# Mutating a minibinder against a Phytoplasma australiense phage-associated protein

The target is the Phage-Associated Protein of Phytoplasma australiense, or possibly one domain of it.

Target sequence: MQTHKIDILDVATYLINHQNKNDYTPLKLQKLVFFVYAKNLIDTNQSMFNNDFESWHYGPVSPKLYTNLPKDQKPLNYQQKIKENYDQNIFSQQEKEIMDYVIEKYGPKTATELVNITHRPNSPWERSYISQYFALNNIPDKLIQNYYSQRNRKV

Starting minibinder: SEERERTQREFEAAIRNARSPEEMYRIMAEMYAAHGRMLEEIRARYERTGDEEEYKRLADAAAQMFFELEYLARRWLKRNQ

Co-folded model of the target and the binder:
């Protein structure tokens, strides 16, 4: 069993605090943390935090992250303390570079545009999505690695 | 927006009060249909106005509403299986 010093709430907090346009809604944030997870997995061949992503109708979602976010539909900001005792110094330089890369590349996109990216043919989402009636499906690391390791499918 | 918020509250109540998996699946089918109609209306509005920023804003709001309803329905099913 692998233990992680970082959890998804640490990553979500970093993303919220470094967003450029105050437009990181709960749905958008779910996609961004998924791209951080995927980028780290490809770049380092290791998981950054525990993978609890599921394939939902609108793309990958972490139920852990969802239950720890405010319930309103407004963009999140630094005043919303998702994680008690958050400390930016928990991240290595490489981890910060991965998160900053995701902010720069994907942060300018709308939530709907990000969902469309996760829905591309043969994506980790598509291969794990098995029911039109909200069936529960985890998105395993192997599907993420297989899809994003190909040259024309980089994160 | 008032219609979207009313629709959200009605589905939230239906999910909260569901008494069986069969009823939940019927509620979920209704959610998909309502969401599809909302997206069609948003697209039709864009075709008339050409307003890309409004389209993106409305599409994001609709997706966020559906995202919240999907969480509630999936949580209900996990508890009742």

All structures and binding changes here are computed predictions, not measurements.

## Step 1: Ala63→Asn + Phe67→Arg

Problem: On binder helix 3, Ala63 touches target Tyr58, while Phe67 nestles among target Pro26, Leu27, Gln30, Trp56, Val61 and Tyr66. How do polar replacements fare?

Solution: Predicted affinity falls sharply, so the starting design remains the incumbent, the best so far. No reliable bound structure emerges. Burying a charge in that largely hydrophobic pocket is probably costly, though Asn63 may contribute.

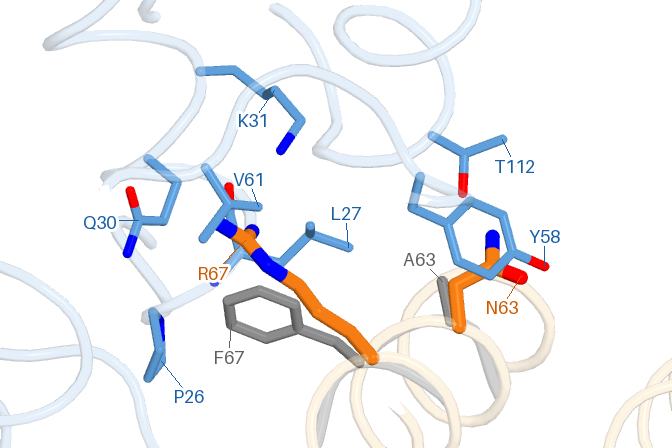
Phe67→Arg + Ala63→Asn overlaid on the earlier pose near target Leu27 and Tyr58, with old side chains gray, new ones orange and target residues blue. These views use one predicted model apiece and draw its polar contacts as dashes; the text counts only contacts that most of the models share.

## Step 2: Phe66→Arg

Problem: Phe66, on binder helix 3, lies against target His57 and Tyr58. What does arginine do there?

Solution: The variant ranks far below the incumbent and cannot be placed confidently on the target. A flexible, charged chain is likely a poor substitute for a ring against these aromatic loop residues.

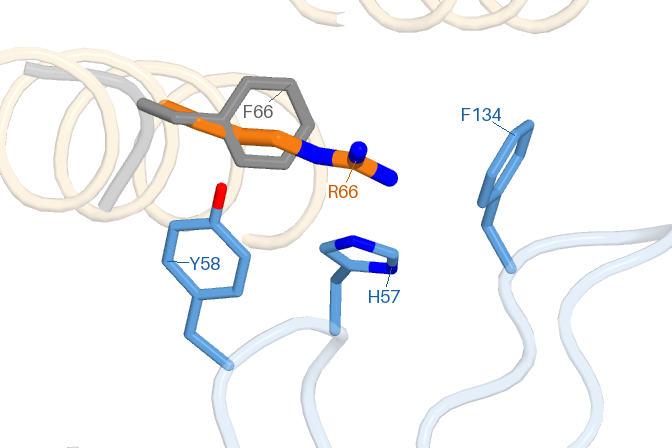
Phe66→Arg beside target His57, Tyr58 and Phe134.

## Step 3: His35→Lys + Asp60→His

Problem: Binder His35 (helix 2) touches and hydrogen-bonds to target Tyr58, and binder Asp60 (helix 3) hydrogen-bonds to target Thr112. What if both change?

Solution: The pair is predicted to bind much more weakly and is dropped. Its placement is uncertain. Disrupted polar contacts could be responsible, but neither mutation is tested alone.

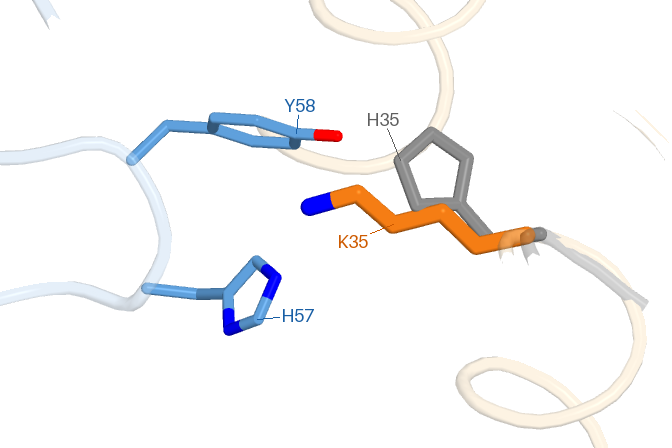
His35→Lys overlaid on the earlier pose, near target His57 and Tyr58.

## Step 4: Asp60→Glu

Problem: Binder Asp60 bonds to both the backbone and side chain of target Thr112. Does the acid's length matter?

Solution: Predicted affinity is about unchanged, and Asp60 stays. Glu60 loses those bonds and only grazes target Ala111, suggesting that they are dispensable here.

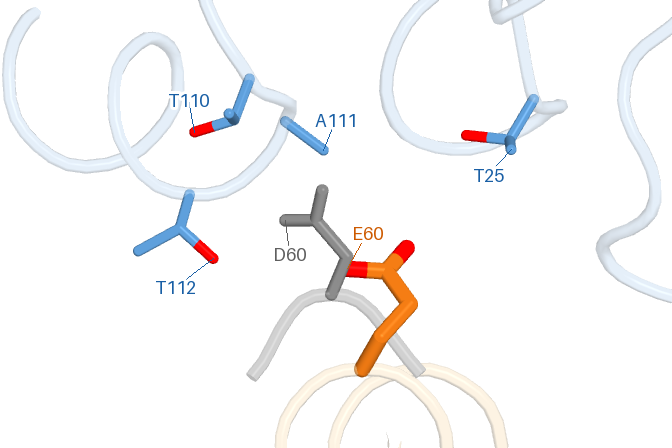
Asp60→Glu near target Thr110, Ala111 and Thr112.

## Step 5: Met24→Leu

Problem: Met24, on binder helix 2, makes no lasting contact with the target. What follows from a swap to leucine?

Solution: Predicted affinity rises sharply, and this variant becomes the incumbent. Leu24 has no lasting target contact either. Elsewhere, binder Tyr32 gains target Tyr58 and binder Asp60 gains target Thr110 and Ala111, while other contacts disappear. Leucine may settle the binder's own helices, but the contacts offer no clear explanation.

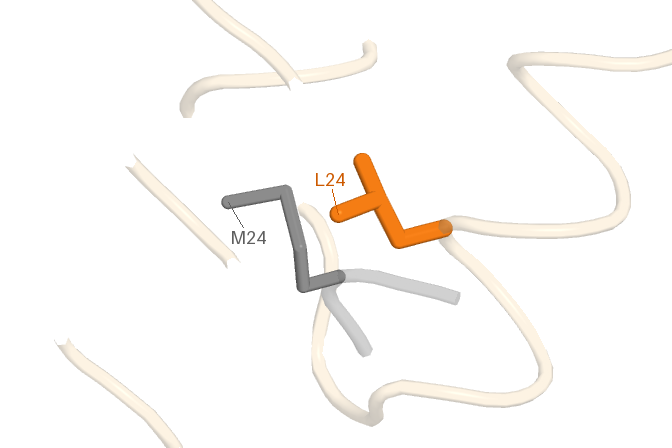
Met24→Leu, with no target residue close enough to draw.

## Step 6: Tyr32→Ile + Arg74→Tyr

Problem: Binder Tyr32 (helix 2) touches target His57, Tyr58 and Phe134. Binder Arg74 (helix 3) meets target Trp56, Phe134 and Leu136, hydrogen-bonding to the Phe134 backbone. How does replacing both play out?

Solution: The design ranks far lower and is set aside. The binder shifts, with Ile32 keeping only target His57 and Tyr74 meeting target Glu54, Trp56 and Pro63. Both positions let go of target Phe134, a plausible cause.

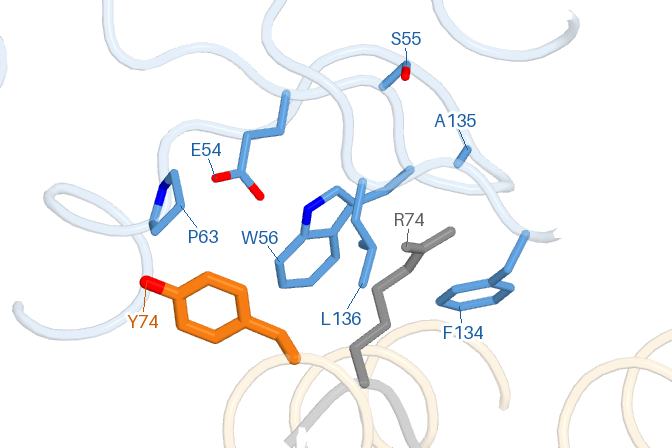
Arg74→Tyr among target Glu54, Trp56, Pro63 and Phe134.

## Step 7: Gln64→Glu + Phe67→Leu

Problem: Binder Gln64 (helix 3) touches target Pro26 and Gln73 and hydrogen-bonds to the target's Leu27 backbone. Binder Phe67 fills the neighboring pocket. What do an acid and a smaller hydrophobe bring?

Solution: This variant is predicted to bind more tightly, so both mutations join Leu24 in the incumbent. Glu64 keeps the backbone bond and adds one to target Thr25, while Leu67 retains target Leu27, Trp56 and Tyr66. An acid may suit the start of this target helix, where backbone NH groups are exposed, though this step cannot separate the mutations.

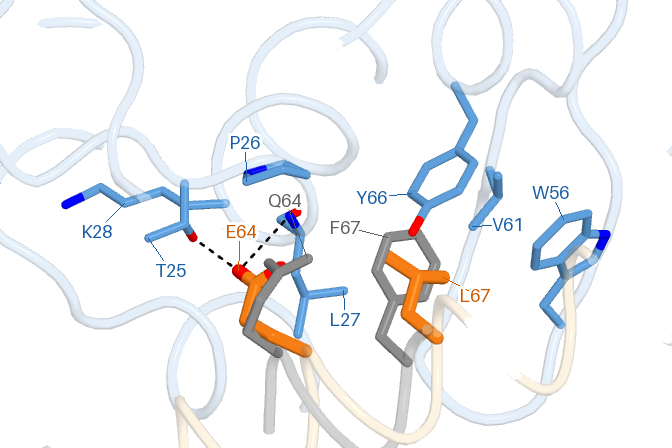
Gln64→Glu + Phe67→Leu near target Thr25, Leu27, Trp56 and Tyr66.

## Step 8: Glu68→Asp + Lys78→Arg

Problem: On binder helix 3, Glu68 hydrogen-bonds to target Tyr66 and Lys78 forms a salt bridge with target Glu54. Do charge-preserving swaps matter?

Solution: The ranking hardly moves, and the incumbent stays. Both interactions survive, which probably explains the tie.

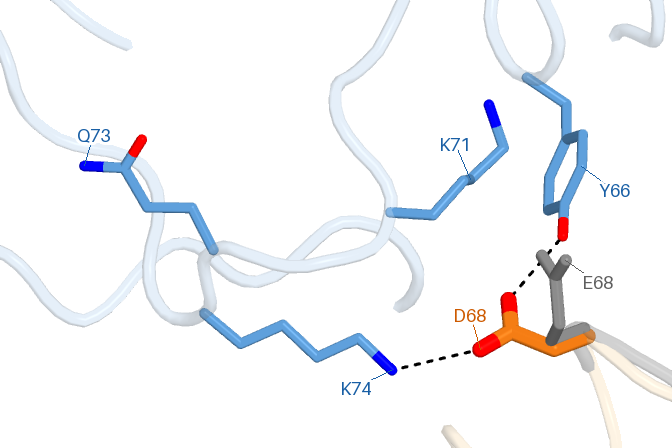
Glu68→Asp near target Tyr66, Gln73 and Lys74.

## Step 9: Tyr25→Glu + Leu67→Phe

Problem: Binder Tyr25 (helix 2) rests on target Phe134, and binder Leu67 on target Leu27, Trp56 and Tyr66. What happens when one ring goes and another returns?

Solution: Predicted affinity holds level, so neither mutation is kept. Glu25 has no stable target contact, while Phe67 additionally reaches target Pro26, Gln30, Tyr58 and Val61. The effects may be small or may cancel.

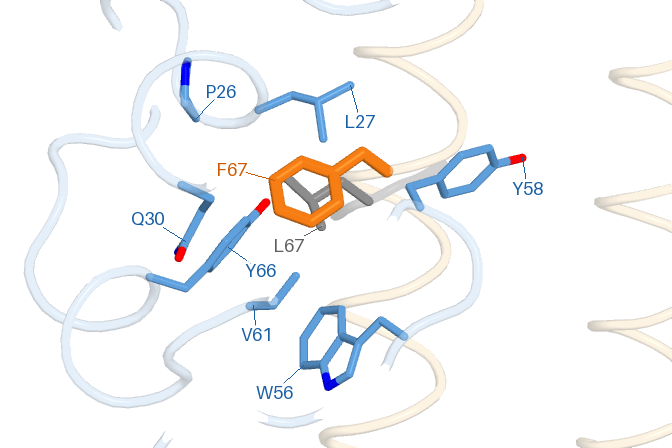
Leu67→Phe among target Leu27, Trp56, Val61 and Tyr66.

## Step 10: Leu67→Phe + Glu68→Asp

Problem: Binder Leu67 sits in the pocket, and binder Glu68 bonds to target Tyr66. How does a larger hydrophobe combine with a shorter acid?

Solution: The variant ranks alongside the incumbent without replacing it. Phe67 spreads across the pocket, and Asp68 keeps its bond and adds a salt bridge to target Lys74. Binder Lys56 loses its bridge to target Glu113, possibly offsetting this.

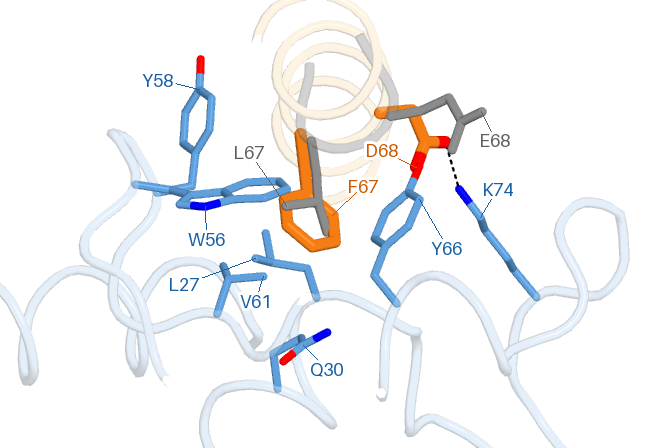
Leu67→Phe + Glu68→Asp near target Trp56, Tyr66 and Lys74.

## Step 11: Lys78→Arg

Problem: Binder Lys78 pairs with target Glu54. What does arginine do on its own?

Solution: Predicted binding is essentially the same, and Lys78 remains. Arg78 makes the same salt bridge, so either positive side chain seems to serve.

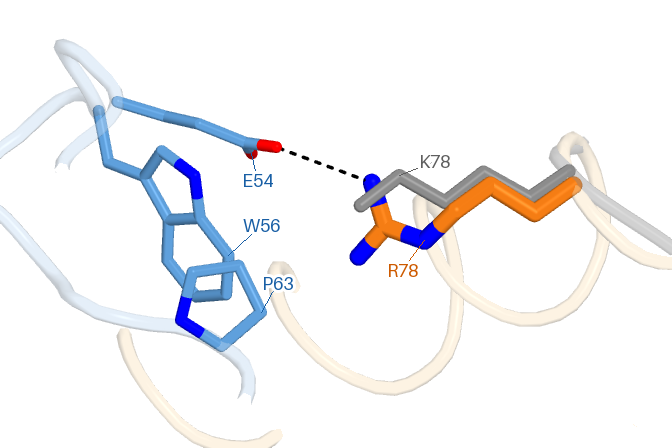
Lys78→Arg near target Glu54, Trp56 and Pro63.

## Step 12: Tyr25→Glu

Problem: Binder Tyr25 leans on target Phe134. What if only this ring is replaced?

Solution: The two designs rank about equally, leaving Tyr25 in place. This time Glu25 touches target Phe134. As in step 9, the ring appears optional.

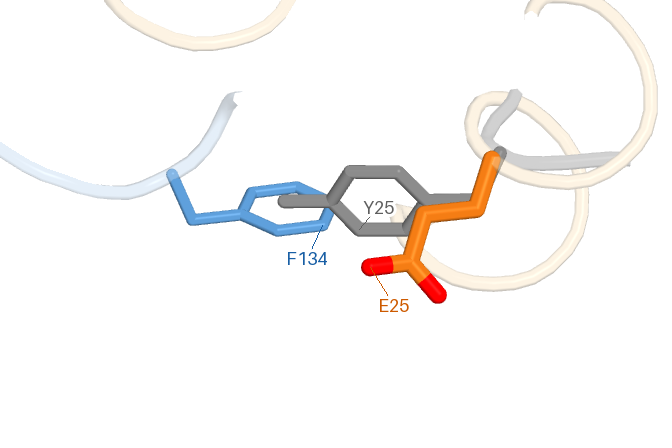
Tyr25→Glu beside target Phe134.

## Step 13: Lys56→Tyr + Glu70→Tyr

Problem: On binder helix 3, Lys56 touches target Thr110 and pairs with target Glu113. Binder Glu70 lies along target Trp56 and His57, hydrogen-bonding to the latter's backbone. How do tyrosines compare?

Solution: Predicted affinity falls steeply, and the incumbent stands. No dependable complex is modelled. Tyrosine may be too bulky to reproduce Glu70's backbone bond, though losing Lys56 could also matter.

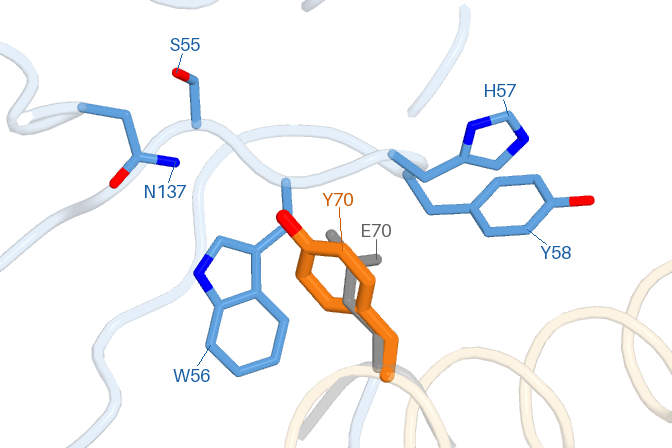
Glu70→Tyr overlaid on the earlier pose, near target Trp56, His57 and Tyr58.

## Step 14: Leu39→His + Glu70→Arg

Problem: Binder Leu39 (helix 2) just brushes target Tyr58, while binder Glu70 holds the target's His57 backbone. What comes of a histidine plus a charge reversal?

Solution: The variant is predicted to bind far more weakly and is discarded. Its position on the target is unresolved. Arginine's side chain cannot accept a hydrogen bond as glutamate does. Steps 13 and 14 both implicate Glu70, although neither isolates it.

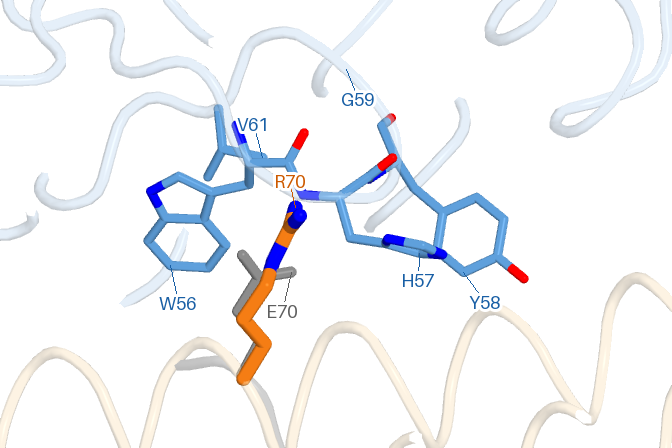
Glu70→Arg overlaid on the earlier pose, near target Trp56, His57 and Val61.

## Step 15: Leu67→Phe

Problem: Binder Leu67 contacts target Leu27, Trp56 and Tyr66. What does restoring phenylalanine alone change?

Solution: Predicted affinity barely differs, so Leu67 is retained. The ring touches more of the pocket, but binder Ala63 loses target Tyr58 and binder Phe66 loses target His57. With either hydrophobe serving, Glu64 probably accounts for the gain in step 7.

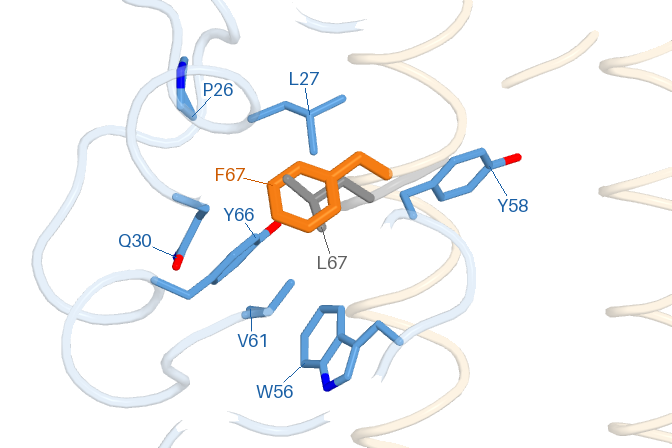
Leu67→Phe among target Pro26, Leu27, Gln30, Trp56 and Tyr66.

## Step 16: Arg75→Asp

Problem: Arg75, on binder helix 3, has no persistent target partner. Does reversing its charge register?

Solution: The rank is about the same, and Arg75 stays. Asp75 also lacks a partner, so this position likely matters little to the interface.

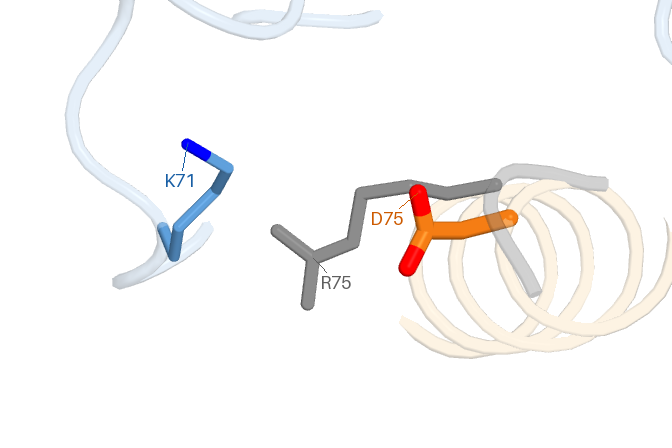
Arg75→Asp near target Lys71.

## Step 17: Tyr71→Leu

Problem: Binder Tyr71 (helix 3) presses against target Trp56 and Tyr66 and hydrogen-bonds to target Thr67. How does leucine fare?

Solution: The design ranks lower, so Tyr71 is kept. Leu71 still touches both aromatics but cannot bond to target Thr67. The missing hydroxyl, the lost ring surface or both may explain the drop.

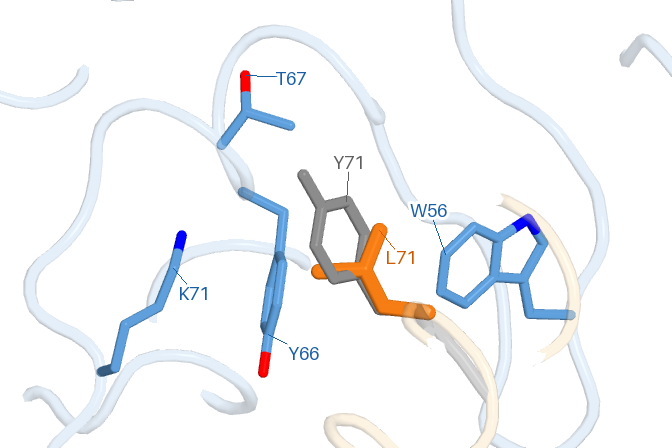
Tyr71→Leu near target Trp56, Tyr66 and Thr67.

## Step 18: Ala63→Leu + Glu64→Arg

Problem: Binder Ala63 touches target Tyr58, and binder Glu64 bonds to target Thr25 and the Leu27 backbone. What do added bulk and an opposite charge do?

Solution: Predicted affinity stays roughly level, and the incumbent is unchanged. The binder repositions, with Leu63 against target Tyr58 and Gln73, and Arg64 against target Lys71. The new arrangement may compensate for Glu64's lost bonds.

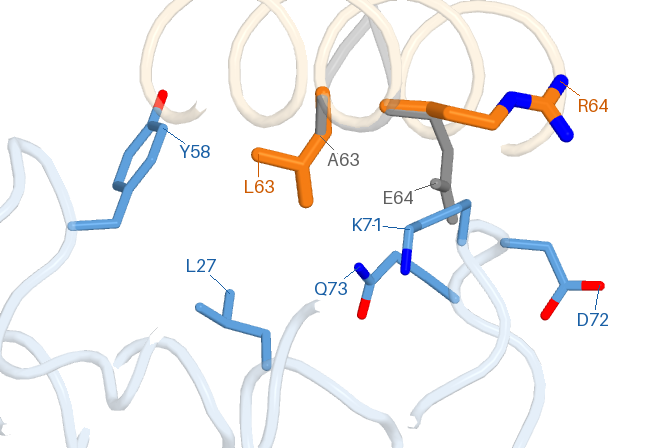
Ala63→Leu + Glu64→Arg, with the old binder overlaid on the new pose, near target Tyr58, Lys71 and Gln73.

## The final design: Met24→Leu + Gln64→Glu + Phe67→Leu

The best design is the incumbent from step 7. It ranks far higher than the start, and its interface is predicted with confidence.

Final sequence: SEERERTQREFEAAIRNARSPEELYRIMAEMYAAHGRMLEEIRARYERTGDEEEYKRLADAAAEMFLELEYLARRWLKRNQ

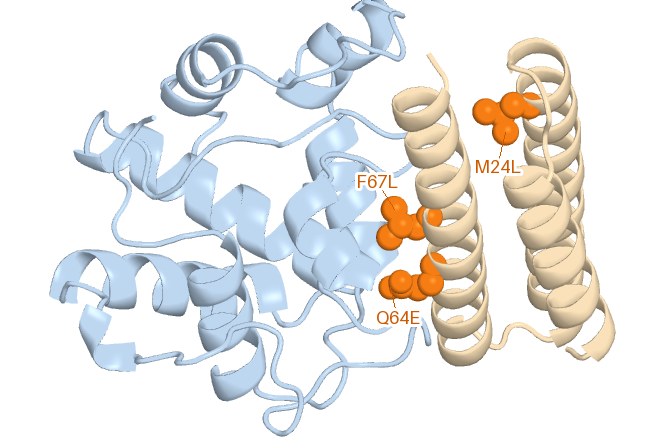
The final complex, with the target pale blue, the binder pale orange and the side chains from Met24→Leu + Gln64→Glu + Phe67→Leu as orange spheres.

## What this target wants from a binder

The predictions favor an interface carried mainly by binder helix 3. They call for leucine or phenylalanine at binder position 67, facing target Leu27, Trp56 and Tyr66. They prefer phenylalanine over arginine at 66, against target His57 and Tyr58, and tyrosine over leucine at 71, within reach of target Thr67.

Glutamates that hydrogen-bond to the target backbone appear favored at binder positions 64 and 70, although Arg64 is tolerated alongside Leu63 in a shifted pose. On binder helix 2, Leu24 brings a large predicted gain without steady target contact. Binder positions 25, 68, 75 and 78 accept the substitutions tried, as 60 accepts glutamate.

The predictions argue against arginine at binder position 66 and probably at 67. On the less direct evidence of paired mutations, they also discourage replacing binder Glu70, or disturbing binder Tyr32, His35 and Arg74 where they meet the target's aromatic loop from Trp56 to Tyr58.